The target is an Asp23 family protein from Pseudonocardiales, with a function related to the cell envelope. Its binding site consists of a β-strand, a neighboring helix and the loops around them.

Target sequence: MGAADRDPADGADPTEFAEVVARAVTEHPAVARLDGGPHGVIATHLPGRRVVGVRALERGEPVEVGVVLRWGHSLPRVADELRERVRAVAGHVPVDVTITGVTAPTEETDGSGHPS

Starting minibinder, 76 residues: GIYSKVGDNRLYIRFLKNVLIIDMVDGEGKRIRVFFPPSLLPTEEEIIIMFDIDDEYEVRADYDNGRVTIRRRRRQ

A model of the two together, with the target as the first chain:
Amino acid sequence: MGAADRDPADGADPTEFAEVVARAVTEHPAVARLDGGPHGVIATHLPGRRVVGVRALERGEPVEVGVVLRWGHSLPRVADELRERVRAVAGHVPVDVTITGVTAPTEETDGSGHPS
Amino acid sequence: GIYSKVGDNRLYIRFLKNVLIIDMVDGEGKRIRVFFPPSLLPTEEEIIIMFDIDDEYEVRADYDNGRVTIRRRRRQ
């Protein structure tokens, strides 16, 4: 099943609400990955799978997102941008952003190049 | 934990099992919670950059004593 111009019919993809939210979050360039947090509680359980890093049960209810962010970004600004993306698909609901980590700079070659 | 008011933002800074946790609430009530594991604790400059802290404030990070403070650069 690969007819490119017919993908909608082939890809009758019932994207669950939590998966729509996850996609909106991961498309932000500062997001390295979704993450369920220190206890793995930020997640949505779906039939046969789990959406880690997004707790989004129903539209119109609060959403939680957990992310690891790339180095070098303003965390509050990225969080605002993530809330905007989530609200575009979820509506005007509270969105809690938990940043579970920040990746090391990609140019950090041997750890000695980081003066502190 | 230690509460700091930085411009319109309020930061609550604490440690749990050597994990640094910073909650930040802006003037509109929007919240983030940021975790830094002990293997990736940020420097003072990194905190300034990541939390958009104005240069009228200084950050002091004393991880040996589990303390991070943010104060206005006032000499008075």

All structures and effects on binding here are computed, so they are plausible estimates rather than measurements.

At the start, the binder's fourth strand pairs with the target's strand, as R33 and F35 form backbone hydrogen bonds with target V97 and I99. Binder I32 and V34, with M50 and F51 from the binder's helix, gather around target L75. Each variant is made from the running best and compared with it.

## Variant 1

V34M+M50W is expected to be a much weaker binder than the starting design. Binder V34 originally rests against target L75 and I99, and binder M50 against L75 and V102. Both replacements are larger and may crowd L75, but the variant cannot be placed reliably on the target, so crowding is only an inference.

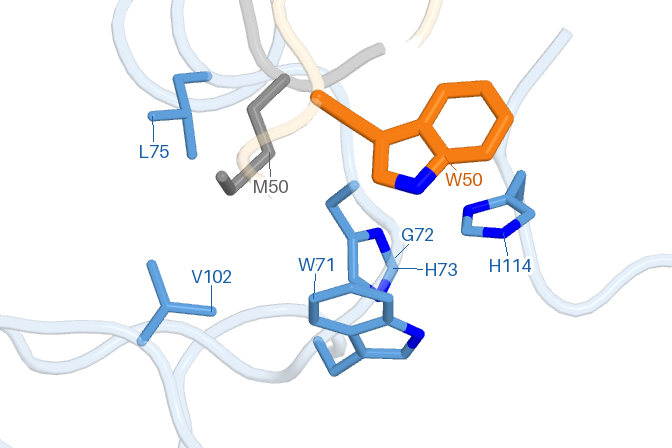
M50W near target W71, L75 and V102, with the old side chain gray, the new one orange and target residues blue. Dashes in these pictures mark polar contacts in a single prediction; the text goes by what most predictions agree on, which may be fewer bonds.

## Variant 2

K30R+V34P is predicted to bind far more weakly, and its position on the target is uncertain. Arginine could in principle preserve K30's salt bridge to target D80. Proline is the likelier problem, since it lacks a backbone NH and may distort the pairing strand.

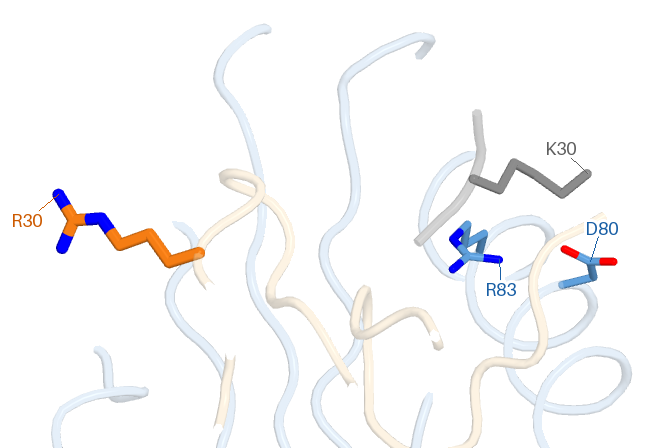
K30R near target D80 and R83, with the variant laid onto the earlier design's pose.

## Variant 3

With T43I+F51L, predicted binding is much weaker and no dependable complex emerges. T43 lies in a binder loop without lasting target contact, whereas F51 touches target L75. Leucine may cover L75 less well, although an effect of the loop change cannot be excluded.

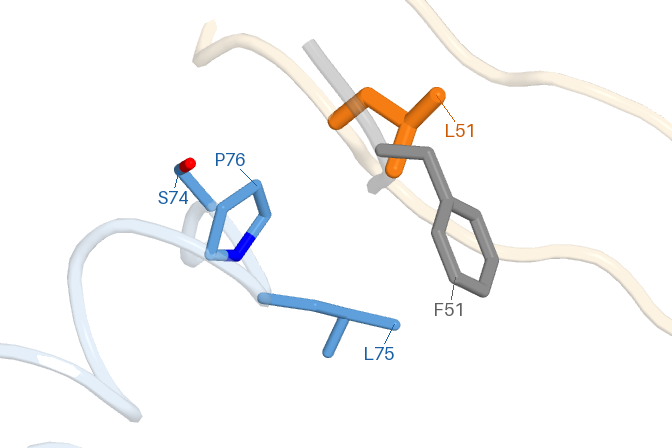
F51L beside target S74, L75 and P76.

## Variant 4

K30G+E46K is expected to be a far weaker binder. Glycine removes the side chain that pairs with target D80, and lysine reverses the charge of a helix residue lying against target W71. Either could matter, and the new contacts cannot be established.

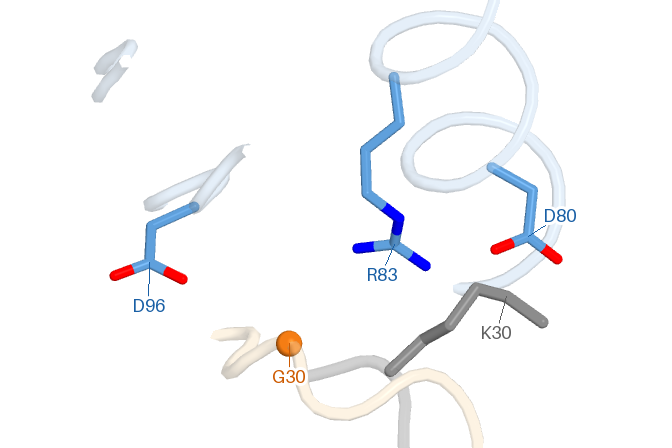
K30G with target D80, R83 and D96.

## Variant 5

F35L+F51L is predicted to bind more weakly. Binder L35 keeps the backbone bond to target I99 and the contacts with P38 and T98, but no longer reaches T100. Binder L51 only grazes target L75 and P76, where phenylalanine sits firmly against L75. The smaller side chains probably bury less surface.

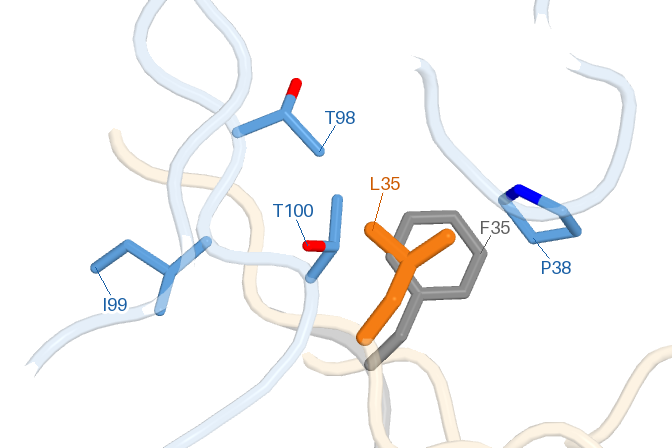
F35L among target P38, T98, I99 and T100.

## Variant 6

For E46M+M50Y, the prediction is much weaker binding, with no well-defined complex. In the running best, E46 meets target W71, while M50 both touches target L75 and bonds to its backbone. Tyrosine, like tryptophan earlier, may be too bulky at position 50, though neither is tested alone.

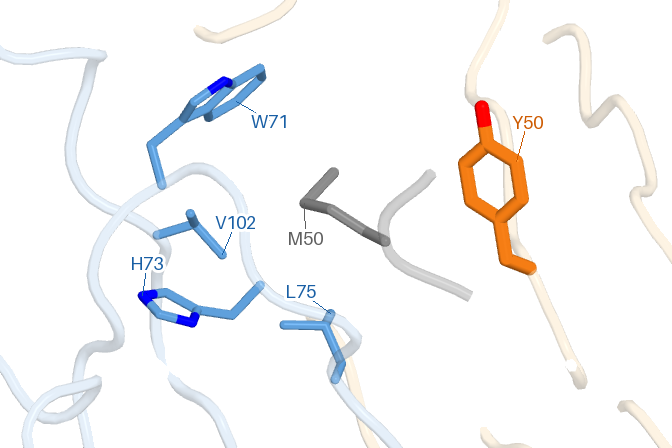
M50Y near target W71, H73, L75 and V102, superimposed on the earlier design's pose.

## Variant 7

R33H+E46K is predicted to bind far more weakly and has no trustworthy placement. Binder R33 holds target V97 and I99 through its backbone, which histidine could also do, so these bonds do not explain the result. The recurrence of E46K casts suspicion on a positive charge beside target W71.

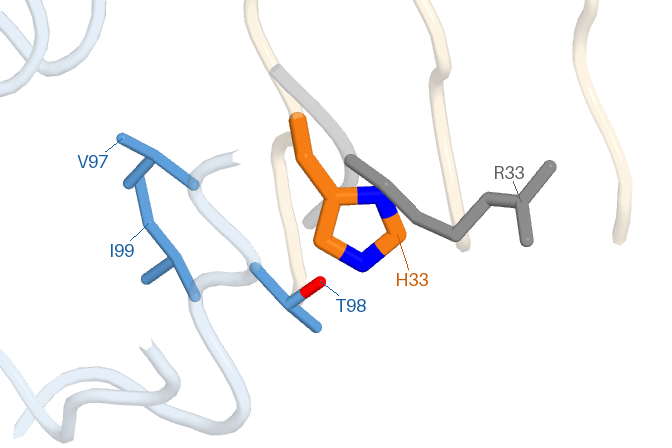
R33H along target V97, T98 and I99, overlaid on the earlier design's pose.

## Variant 8

I32M+M50L is expected to be a much stronger binder and becomes the running best. Binder I32 contacts target L75 and P76; the longer, flexible methionine also reaches A79 and I99, spanning the target's helix and strand. Binder L50 retains the contact and backbone bond with L75 while trading target V102 for W71.

A hydrogen bond from binder D52 to target S74 disappears. Better nonpolar packing plausibly outweighs that loss, but the credit cannot be divided between the changes.

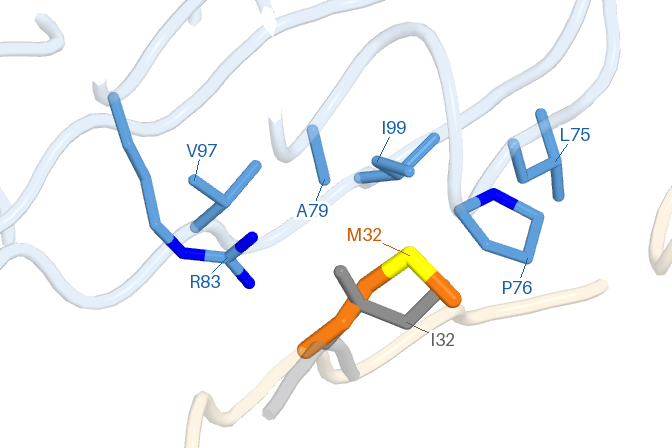
I32M amid target L75, P76, A79 and I99.

## Variant 9

Against the new running best, F35Y+E46R is predicted to bind much more weakly, leaving the complex unresolved. Tyrosine adds a hydroxyl to the ring that lies over target P38, T98 and T100. Arginine again puts a positive charge at the position facing target W71, which may be unfavorable.

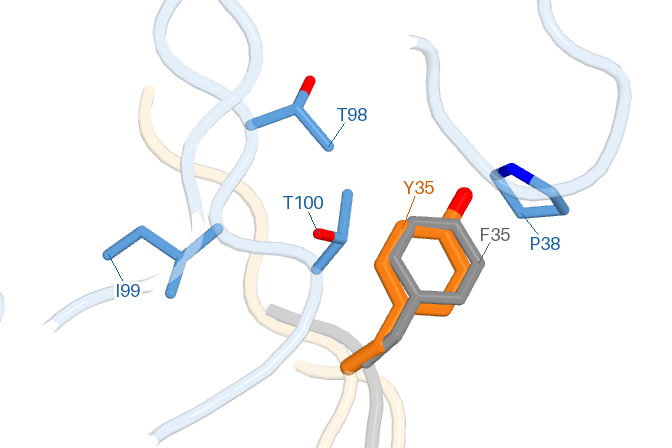
F35Y near target P38, T98, I99 and T100.

## Variant 10

R33N+V34F gives what is expected to be a far weaker binder, with no reliable bound arrangement. Asparagine is a poor strand former and may loosen the pairing with target V97 and I99. Phenylalanine may also overfill the space valine occupies against target L75 and I99.

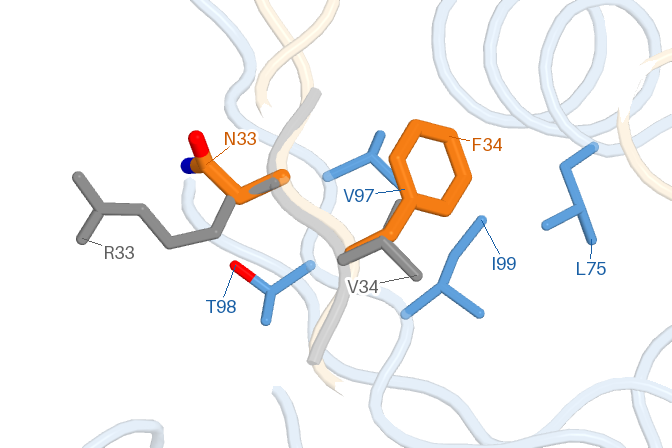
R33N+V34F with target L75, V97, T98 and I99.

## Variant 11

K30Y+M32F is predicted to bind about as tightly as the running best and is not carried forward. Binder Y30 gives up lysine's salt bridge to target D80 and contact with R83, instead touching D96 and hydrogen bonding to the V97 backbone. Binder F32 keeps methionine's partners and adds V97.

Meanwhile, binder R31 takes over the bridge to D80, and binder D26 no longer sits close to that like charge. The gains and losses appear to cancel.

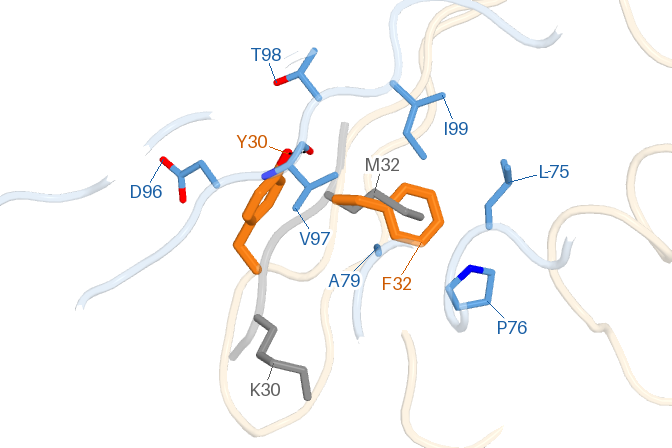
K30Y+M32F with target L75, P76, A79, D96, V97 and I99.

## Variant 12

R31I+L40K is predicted to bind more tightly, and both changes are kept. Position 31 hydrogen bonds to target R83 through its backbone before and after, and the β-branched isoleucine may steady the strand. In a binder loop, K40 forms a salt bridge with target E107, where leucine has no lasting contact. The bond from binder D52 to target S74 also returns, so several effects may contribute.

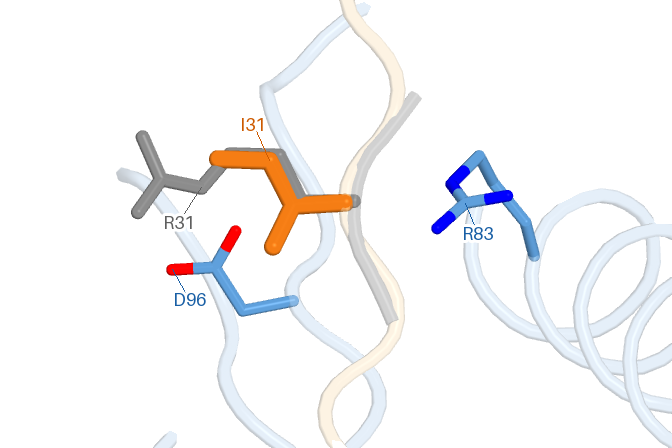
R31I near target R83 and D96.

## Variant 13

With K30I+K40V, the design is expected to be a much weaker binder. The salt bridges to target D80 and E107 both vanish. Binder I30 merely brushes target R83, and V40 finds no steady partner. Losing polar contacts without replacing them is a likely cause.

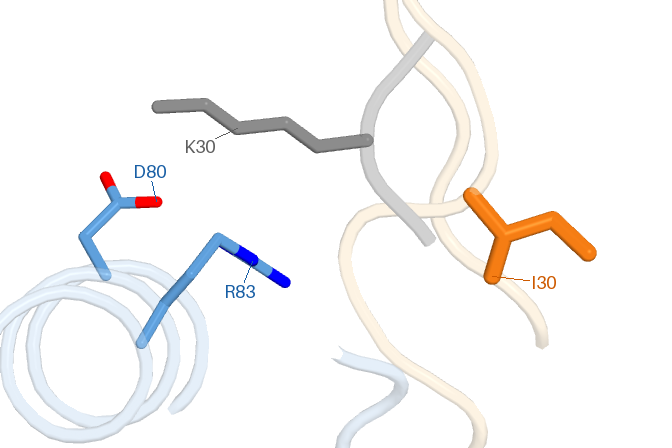
K30I beside target D80 and R83.

## Variant 14

K30N+F35M is expected to be a stronger binder and becomes the running best. Binder N30 loses the bridge to target D80, but stays against R83 and gains a hydrogen bond to R87. Binder M35 preserves the backbone bond to target I99 and touches P38, T98 and T100, the last of which F35 no longer reaches at this stage.

Binder I31 also gains a backbone bond with target V97, and binder R33 settles against T98. Together, the changes seem to allow fuller strand pairing.

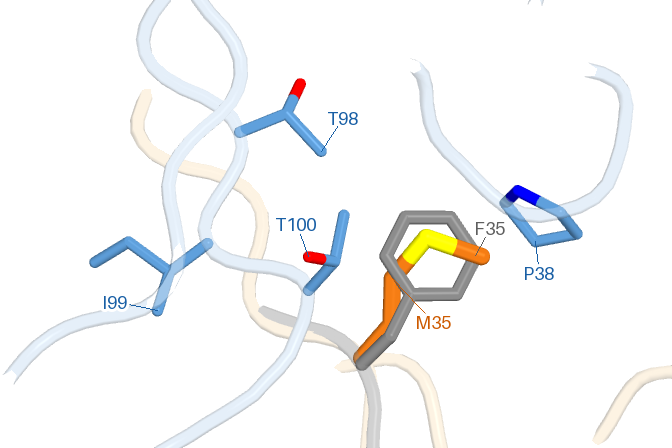
F35M among target P38, T98, I99 and T100.

## Variant 15

I31T+L50D is predicted to bind far more weakly and cannot be positioned with confidence. Threonine could retain the backbone bonds to target R83 and V97. Aspartate, however, puts a charge where leucine nestles against target W71 and L75, and burying it there would probably be costly.

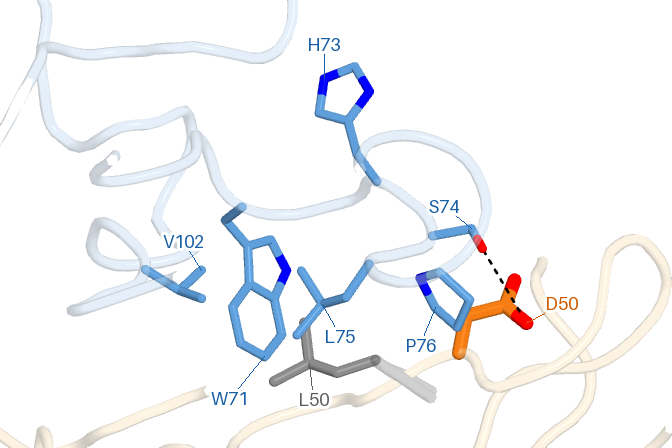
L50D near target W71, S74, L75 and V102.

## Variant 16

V34I+F51I is expected to be a much weaker binder. Binder I34 still meets target L75 and I99, and I51 still meets L75, so the contacts do not explain the drop. Side-chain shape may matter here even when the partners stay the same.

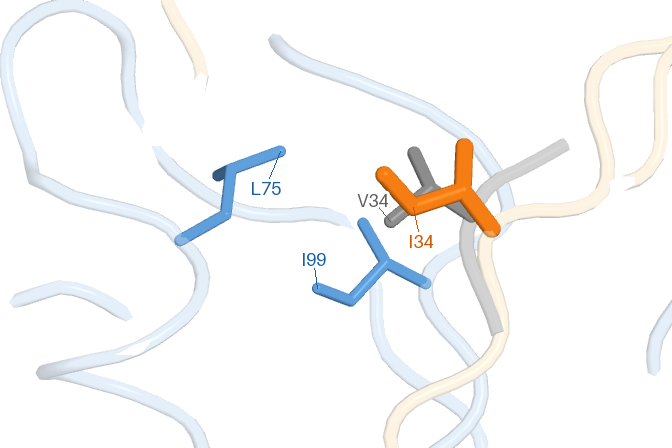
V34I against target L75 and I99.

## What the target wants

The best design overall is variant 14, which carries K30N+R31I+I32M+F35M+L40K+M50L and is predicted to bind far more tightly than the start.

Final sequence: GIYSKVGDNRLYIRFLKNVLIIDMVDGEGNIMRVMFPPSKLPTEEEIIILFDIDDEYEVRADYDNGRVTIRRRRRQ

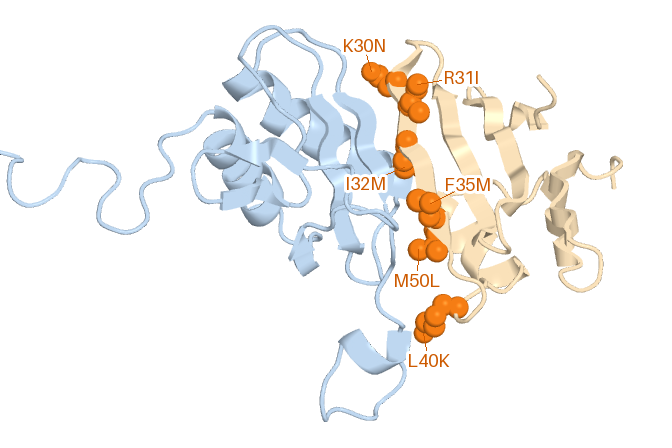
The final complex, with the target pale blue, the binder pale orange and side chains that differ from the start as orange spheres.

The predictions favor a binder strand whose backbone at positions 31, 33 and 35 pairs with target V97 and I99, beside a closely fitted nonpolar cluster around target L75. That cluster does best with methionine at 32, valine at 34, leucine at 50 and phenylalanine at 51; phenylalanine also appears tolerable at 32. Isoleucine suits position 31, and methionine at 35 covers target P38, T98 and T100.

At the rim, the favored design has a polar side chain at 30, with asparagine reaching target R87, along with E46 against target W71 and D52 bonded to target S74. Lysine at 40 may help, although its bridge to target E107 is not among the final contacts.

The predictions argue against proline or larger residues at 34, aromatic or acidic residues at 50, smaller aliphatic residues at 51, positive charge at 46, and glycine or isoleucine at 30. Because every variant combines changes, each of these single-position preferences remains an inference.